Target, an HTH crp-type domain-containing protein from Paracoccaceae: MARTRAAEVDRDGRTEVLLERFAEHYPIYQYAFVEFVVDHLTDLARSFEGDLQKMLLLAVIGQRRLRAIREAGGDPRAVPAERMSVSASRLADVTGIPRESVRRKLARMEERGWIAQAADGGWFILADESGTDTRVRRDLAEVDLRSRRRVARLVADLEALCDRPGG

Starting design, a 76-residue minibinder: SEELWEEIKAAFEDFDDDFMANLQKYYAAVNAIDASGDDDDEADEKIAAAFDSFLAEVETRAQQLQNEIEEAMRRH

Backbone model:
Amino acid sequence: MARTRAAEVDRDGRTEVLLERFAEHYPIYQYAFVEFVVDHLTDLARSFEGDLQKMLLLAVIGQRRLRAIREAGGDPRAVPAERMSVSASRLADVTGIPRESVRRKLARMEERGWIAQAADGGWFILADESGTDTRVRRDLAEVDLRSRRRVARLVADLEALCDRPGG
Amino acid sequence: SEELWEEIKAAFEDFDDDFMANLQKYYAAVNAIDASGDDDDEADEKIAAAFDSFLAEVETRAQQLQNEIEEAMRRH
């Protein structure tokens, strides 16, 4: 009959331990999270020259690309551009950005070599002959690496709270 | 104490509200710049400046949050 407390602890799991540690060390948790959010947003937005609307538009087009590739079994060479494209009207509807603004920002990203128009007039992320190497990926490679490092550091810092003595 | 935790939670909630208000202000500025009739390079330059202003406000507010939390901890 002496096993009840140990069994309850065994059932709590890692998430519940983390939540208790966040509460016990809330200023540490709060500073790490706020610093992460601010640094991450700043880094991403600077890659779009401070234009978060360009970032949002590219994200919608990128998700369309990833969905189309997944539906085709993971081979981007098997996916025609029209399957990966999003119309300017659809982009305006989804994002709430005015249509004229959408068209201007798409044209600017086309000038960077990031996107192009398909035969149906929709916009897709431009890739090389392999279908896997994109100017977007090359231009964002450094920010992607910094982002992965930032996430890994946040995870490590927050998990360290589980190793601290209680109280 | 429970009183300290409630004060810290309230400070964080106020920070989040202010962050969202600052973001909305930035978004409104971007929409206004795009509607102004400026050429594309001028519009992009003004949008970059609007983001710099947004970032400066967020950084100032984050320092204020830190000060509020430190003050709350001193009182308890």

The binder began with its two helices lying across a mostly helical site. One stretch of the target, from Ala23 to Ala45, offered largely aromatic and aliphatic side chains. Beyond it lay a loop containing Glu49, Gly50 and Asp51, and then a basic patch of Lys54, Arg104, Lys105 and Arg108, which faced a cluster of binder aspartates. All structures and binding outcomes here were computed, and none was measured by experiment.

## Step 1: Tyr26Phe and Leu55Glu

Binder Tyr26 hydrogen-bonded to the target backbone at Gly50 and Leu52, while binder Leu55 rested against target Thr42. With both replaced, the modelled interaction became much weaker, and the starting design was retained.

Phe26 still touched target Leu52 but had no hydroxyl for the backbone bonds. Glu55 traded the Thr42 contact for a salt bridge to target Arg46. Lost hydrogen bonds or a charge in place of a nonpolar contact could have been responsible, and this step could not separate the two.

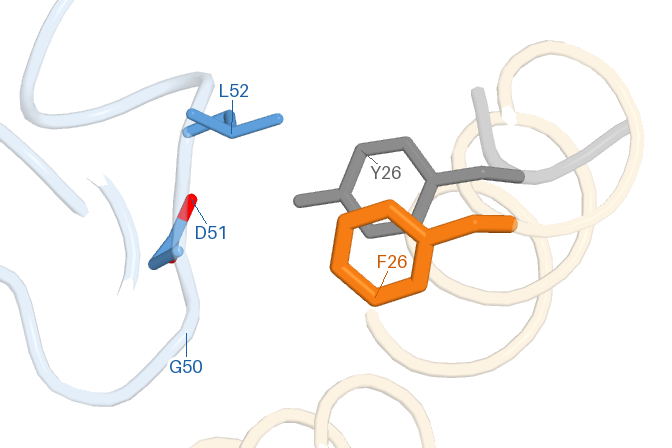
Tyr26Phe beside target Gly50, Asp51 and Leu52, with the old side chain in gray, the new one in orange and target residues in blue. Only one of the repeated predictions is pictured each time, with dashes for its possible hydrogen bonds; a bond that most other predictions lack is treated as absent in the text.

## Step 2: Asp52Leu

Asp52, on the binder's second helix, had no consistent partner on the target. Leucine in its place ranked far lower and was discarded.

The variant could not be placed on the target with confidence, so contacts offered no explanation. A residue that appeared idle was not necessarily free to change.

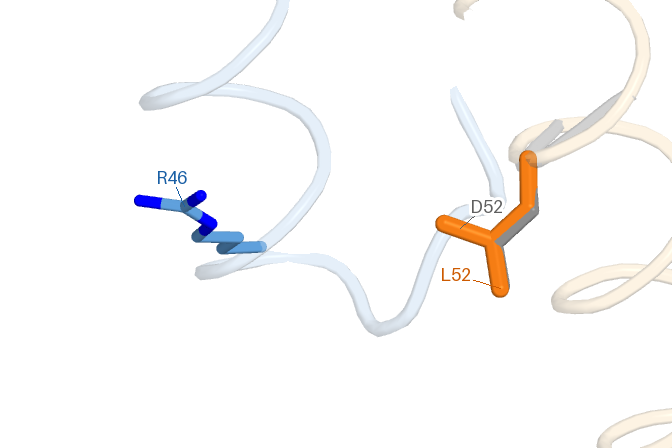
Asp52Leu, shown with target Arg46.

## Step 3: Ala62Arg

Binder Ala62, further along the same helix, made no lasting contact with the target. Changing it to arginine was predicted to boost binding, and this became the best design so far.

Arg62 brushed target Val34, Glu35, Val38 and Asp39, and binder Lys9 gained a contact with target Tyr26. Arginine's long side chain probably helped by reaching a surface that alanine could not, though the contacts were light.

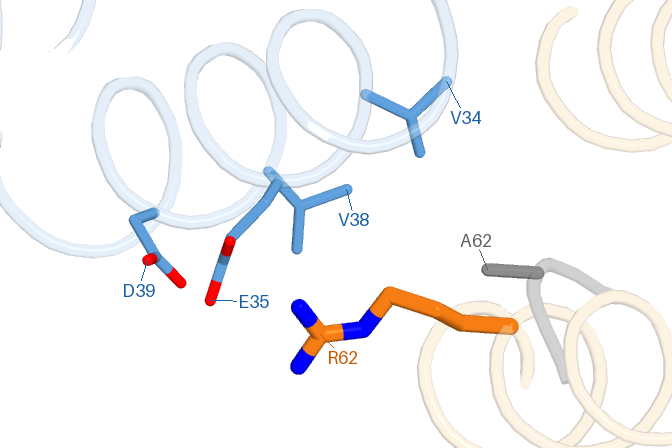
Ala62Arg near target Val34, Glu35, Val38 and Asp39.

## Step 4: Asp16Trp and Asp38Tyr

Asp16, in the binder's first helix, only grazed target Gln30, and Asp38, in the binder's loop, had no regular target contact. The double substitution strengthened the modelled interaction and was carried forward.

Trp16 lay against target Phe33, Val34 and Val37 and hydrogen-bonded to Gln30. An indole suits such a spot, offering a broad nonpolar face and an NH donor. Tyr38 found no partner, which made Trp16 the likelier contributor, although neither was tested alone.

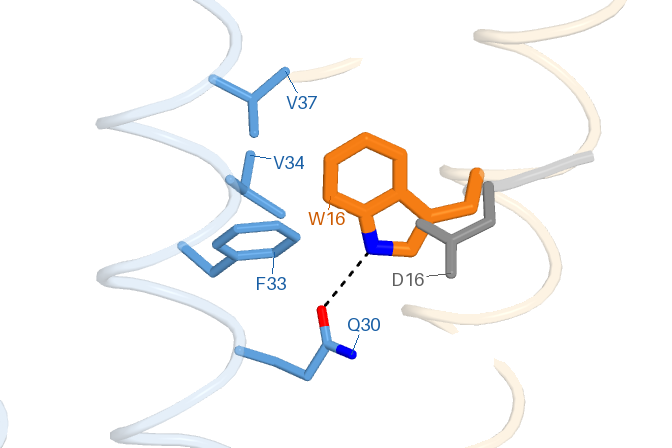
Asp16Trp with target Gln30, Phe33, Val34 and Val37.

## Step 5: Glu59Tyr

Binder Glu59 made glancing contact with target Val38. A tyrosine here ranked about level with the best design so far and was not adopted.

The ring settled against Val38, and the residue hydrogen-bonded to target Thr42. These plausible new contacts brought no evident gain, for reasons the model did not reveal.

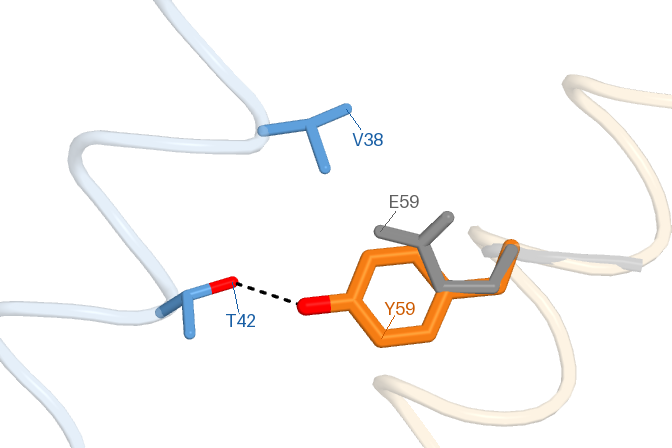
Glu59Tyr next to target Val38 and Thr42.

## Step 6: Phe12Tyr and Tyr27Phe

Binder Phe12 sat against target Pro27, Gln30, Tyr31 and Val34, and binder Tyr27 leaned on target Gln53. The variant carrying both substitutions was predicted to bind better and became the best design so far.

Tyr12 kept Gln30 and Val34 but exchanged Pro27 and Tyr31 for target Tyr26. Phe27 kept Gln53 and added target Leu52. Neither hydroxyl, old or new, formed a hydrogen bond to the target, so better seating of one or both rings was a reasonable guess at the cause.

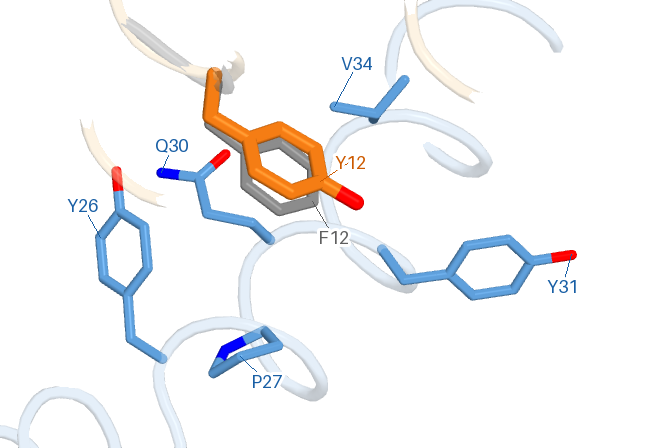
Phe12Tyr among target Tyr26, Pro27, Gln30, Tyr31 and Val34.

## Step 7: Ile8Tyr

Near the binder's N-terminus, Ile8 contacted target Pro27. Predicted binding was essentially unchanged with tyrosine, so isoleucine stayed.

Tyr8 also met Pro27, but binder Trp5 lost that proline and binder Lys9 lost target Tyr26. The larger ring seemed to rearrange this end of the interface without adding to it.

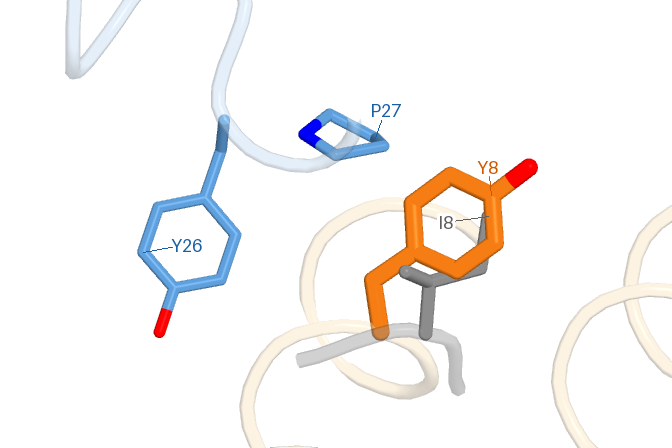
Ile8Tyr beside target Tyr26 and Pro27.

## Step 8: Ala48Asp and Gln66Tyr

Binder Ala48 lightly touched target Glu49, and binder Gln66 had by now no persistent target contact. Together, the substitutions ranked higher, and both were kept.

Asp48 formed a salt bridge with target Arg46 and lay against Glu49, while binder Phe51 also gained contact with Arg46. Tyr66 rested on target Tyr31 and Glu35 and hydrogen-bonded to the glutamate, using both its ring and its hydroxyl. Either substitution, or both, could have supplied the gain.

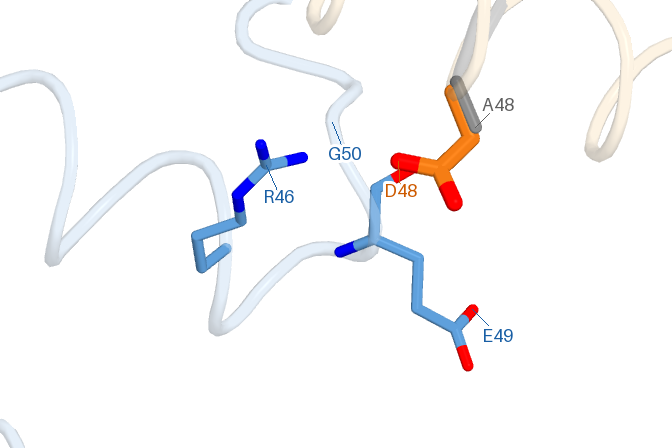
Ala48Asp with target Arg46, Glu49 and Gly50.

## Step 9: Ile47Ser and Asp48Asn

Binder Ile47 lay against target Asp51, and binder Asp48 paired with target Arg46 while touching Glu49. Replacing both left the modelled interaction about as strong, and the variant was set aside.

Ser47 shifted to target Gly50. Asn48 gave up the salt bridge but kept Glu49 and hydrogen-bonded to the Gly50 backbone. One polar contact may have offset the other, suggesting that position 48 did not strictly need a charge.

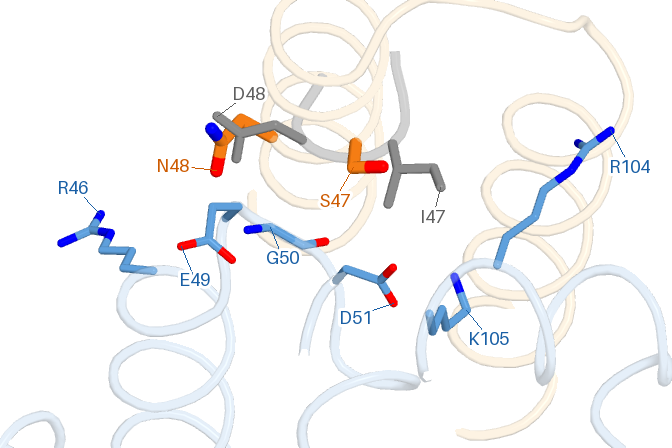
Ile47Ser and Asp48Asn, shown with target Arg46, Glu49, Gly50, Asp51, Arg104 and Lys105.

## Step 10: Arg62Leu

By this stage, binder Arg62 lay along target Val34, Glu35 and Val38 and formed salt bridges with Glu35 and Asp39. Leucine made no clear difference to the ranking, and arginine remained.

Leu62 held only the Val38 contact, and binder Tyr66 no longer rested on Glu35. Read alongside step 3, this suggested that reaching the target's nonpolar surface mattered more than charge. Salt bridges often yield little net benefit, since their partners must shed water to form them.

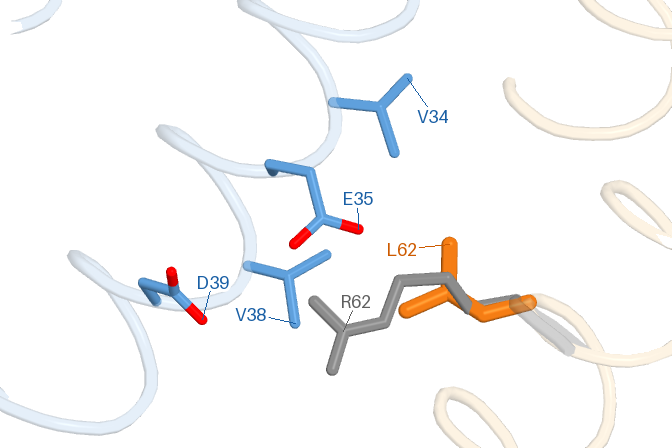
Arg62Leu facing target Val34, Glu35, Val38 and Asp39.

## Step 11: Val30Glu and Ala43Trp

Binder Val30 skimmed target Gln53 and Lys105, and binder Ala43 just reached target Arg104. The two larger residues were predicted neither to boost nor to diminish binding appreciably, and were not kept.

Glu30 bridged to Lys105 and hydrogen-bonded to the Gln53 backbone, but also sat close to the negative charge of target Asp51. Trp43 covered target Asp51, Arg104 and Arg108, while binder Asp34 lost its salt bridge to Arg104. Gains and losses may have cancelled in this densely charged region.

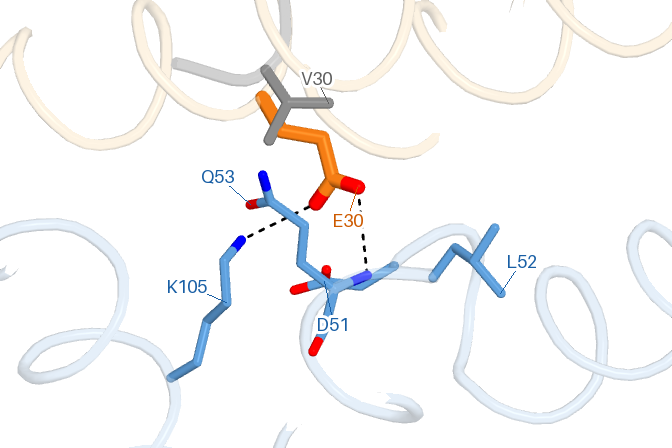
Val30Glu near target Asp51, Leu52, Gln53 and Lys105.

## Step 12: Leu23Gln and Phe54Gly

Binder Leu23 had slight contact with target Leu52, and binder Phe54 pressed against target Leu41. This pair ranked about the same as the best design so far, which stood.

Gln23 grazed Leu41 and Leu52, and Gly54 lost touch with the target. Binder Phe19 picked up Leu41, perhaps compensating for the missing ring. Tolerance at the interface did not show that the fold would be unharmed, as glycine generally destabilizes helices.

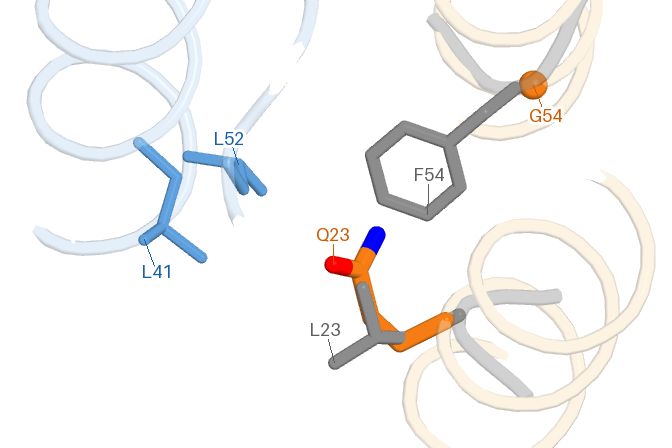
Leu23Gln and Phe54Gly with target Leu41 and Leu52.

## Step 13: Trp16Leu and Asp34Glu

Binder Trp16 covered target Phe33, Val34 and Val37 and hydrogen-bonded to Gln30. Binder Asp34 hydrogen-bonded to target Ser101 and formed salt bridges with Arg104 and Lys105. With both substituted, the design was predicted to bind worse and was dropped.

Leu16 made only faint contact with Gln30 and Val34. Glu34 preserved the salt bridges but lost the Ser101 hydrogen bond and came near target Asp51, a like charge. The result fitted a useful role for tryptophan, as in step 4, but the longer acid may have shared the blame.

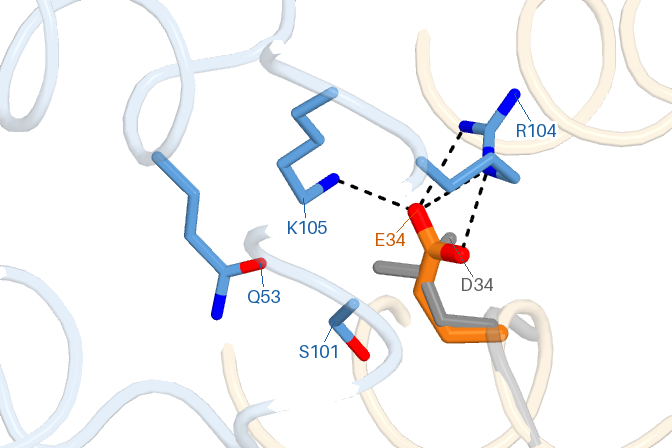
Asp34Glu with target Gln53, Ser101, Arg104 and Lys105.

## Step 14: Tyr26Phe and Phe54Ile

Binder Tyr26 still hydrogen-bonded to the backbone of target Gly50 and Leu52, and binder Phe54 still met target Leu41. The modelled interaction held roughly steady after both substitutions, and neither was adopted.

Phe26 again kept the Leu52 contact without the hydrogen bonds. Ile54 did not engage the target, and binder Phe19 once more took up Leu41. The hydroxyl at position 26 thus looked dispensable here. That shifted suspicion for step 1 toward Leu55Glu, though the surrounding design had changed in between.

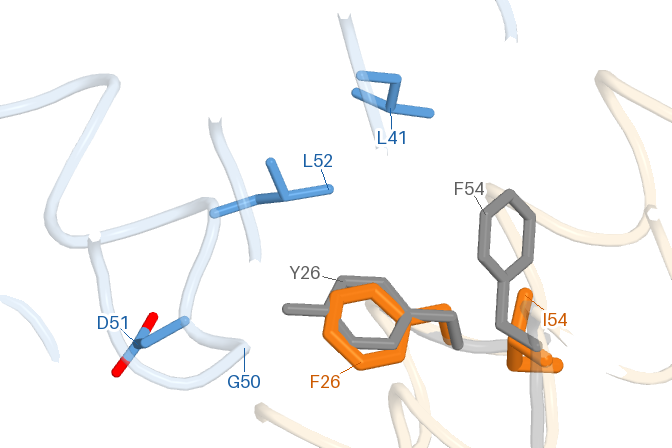
Tyr26Phe and Phe54Ile beside target Leu41, Gly50, Asp51 and Leu52.

## Step 15: Phe15Met and Asp40Glu

Binder Phe15 touched target Val34. Binder Asp40 lay against target Arg104 and Arg108, with a salt bridge to Arg104 and the like charge of target Glu111 nearby. These substitutions were predicted to diminish binding and were not carried forward.

Met15 retained Val34, and Glu40 retained both arginines, so the direct contacts explained little. Elsewhere, binder Phe19 moved from target Val37 to Leu41, and binder Arg62 lost its bridge to target Asp39. The more flexible side chains may have loosened the overall fit.

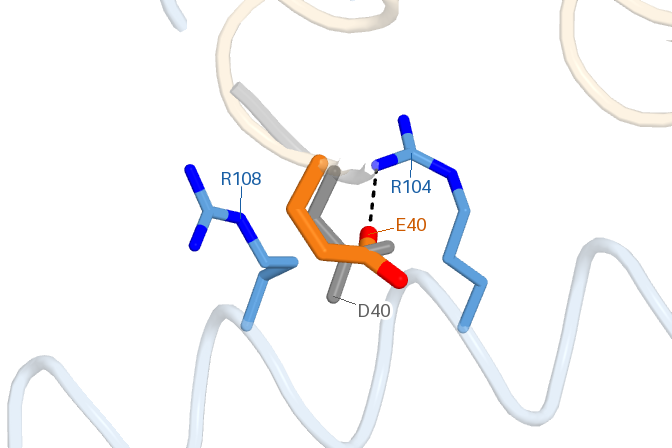
Asp40Glu alongside target Arg104 and Arg108.

## The resulting design

The best design overall was the one from step 8, carrying Phe12Tyr, Asp16Trp, Tyr27Phe, Asp38Tyr, Ala48Asp, Ala62Arg and Gln66Tyr. It ranked far higher than the start, and its interface was predicted with confidence.

Final sequence: SEELWEEIKAAYEDFWDDFMANLQKYFAAVNAIDASGYDDDEADEKIDAAFDSFLAEVETRRQQLYNEIEEAMRRH

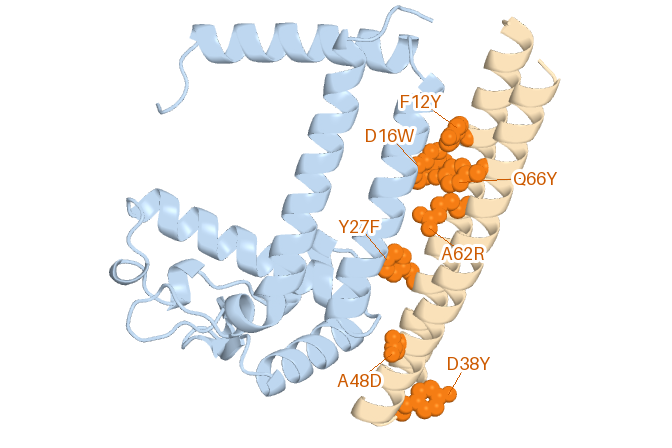
The final complex, with the target in pale blue, the binder in pale orange and side chains that differ from the start as orange spheres.

## What this target wants

The predictions favor aromatic coverage of the target surface from Tyr26 to Val37, supplied by binder Trp5, Tyr12, Phe15, Trp16, Phe19 and Tyr66. Binder position 62 appears to need enough length to reach target Val38, with either arginine or leucine serving. Rings at binder positions 26 and 27 cover target Leu52, and binder Phe51 and Leu55 meet target Thr42.

On the charged side, the predictions favor keeping binder aspartates 34, 40, 41 and 44 opposite the basic patch. A polar residue at binder position 48 and aspartate at 52 suit target Arg46 and its surroundings; in the final model, both aspartates paired with that arginine.

The clearest substitution to avoid is leucine at binder position 52. Glutamate at 34, 40 or 55, leucine at 16 and methionine at 15 also warrant caution, though each ranked lower only as part of a pair. Extra bulk at 8 or 59 brought no predicted benefit, even where it added contacts.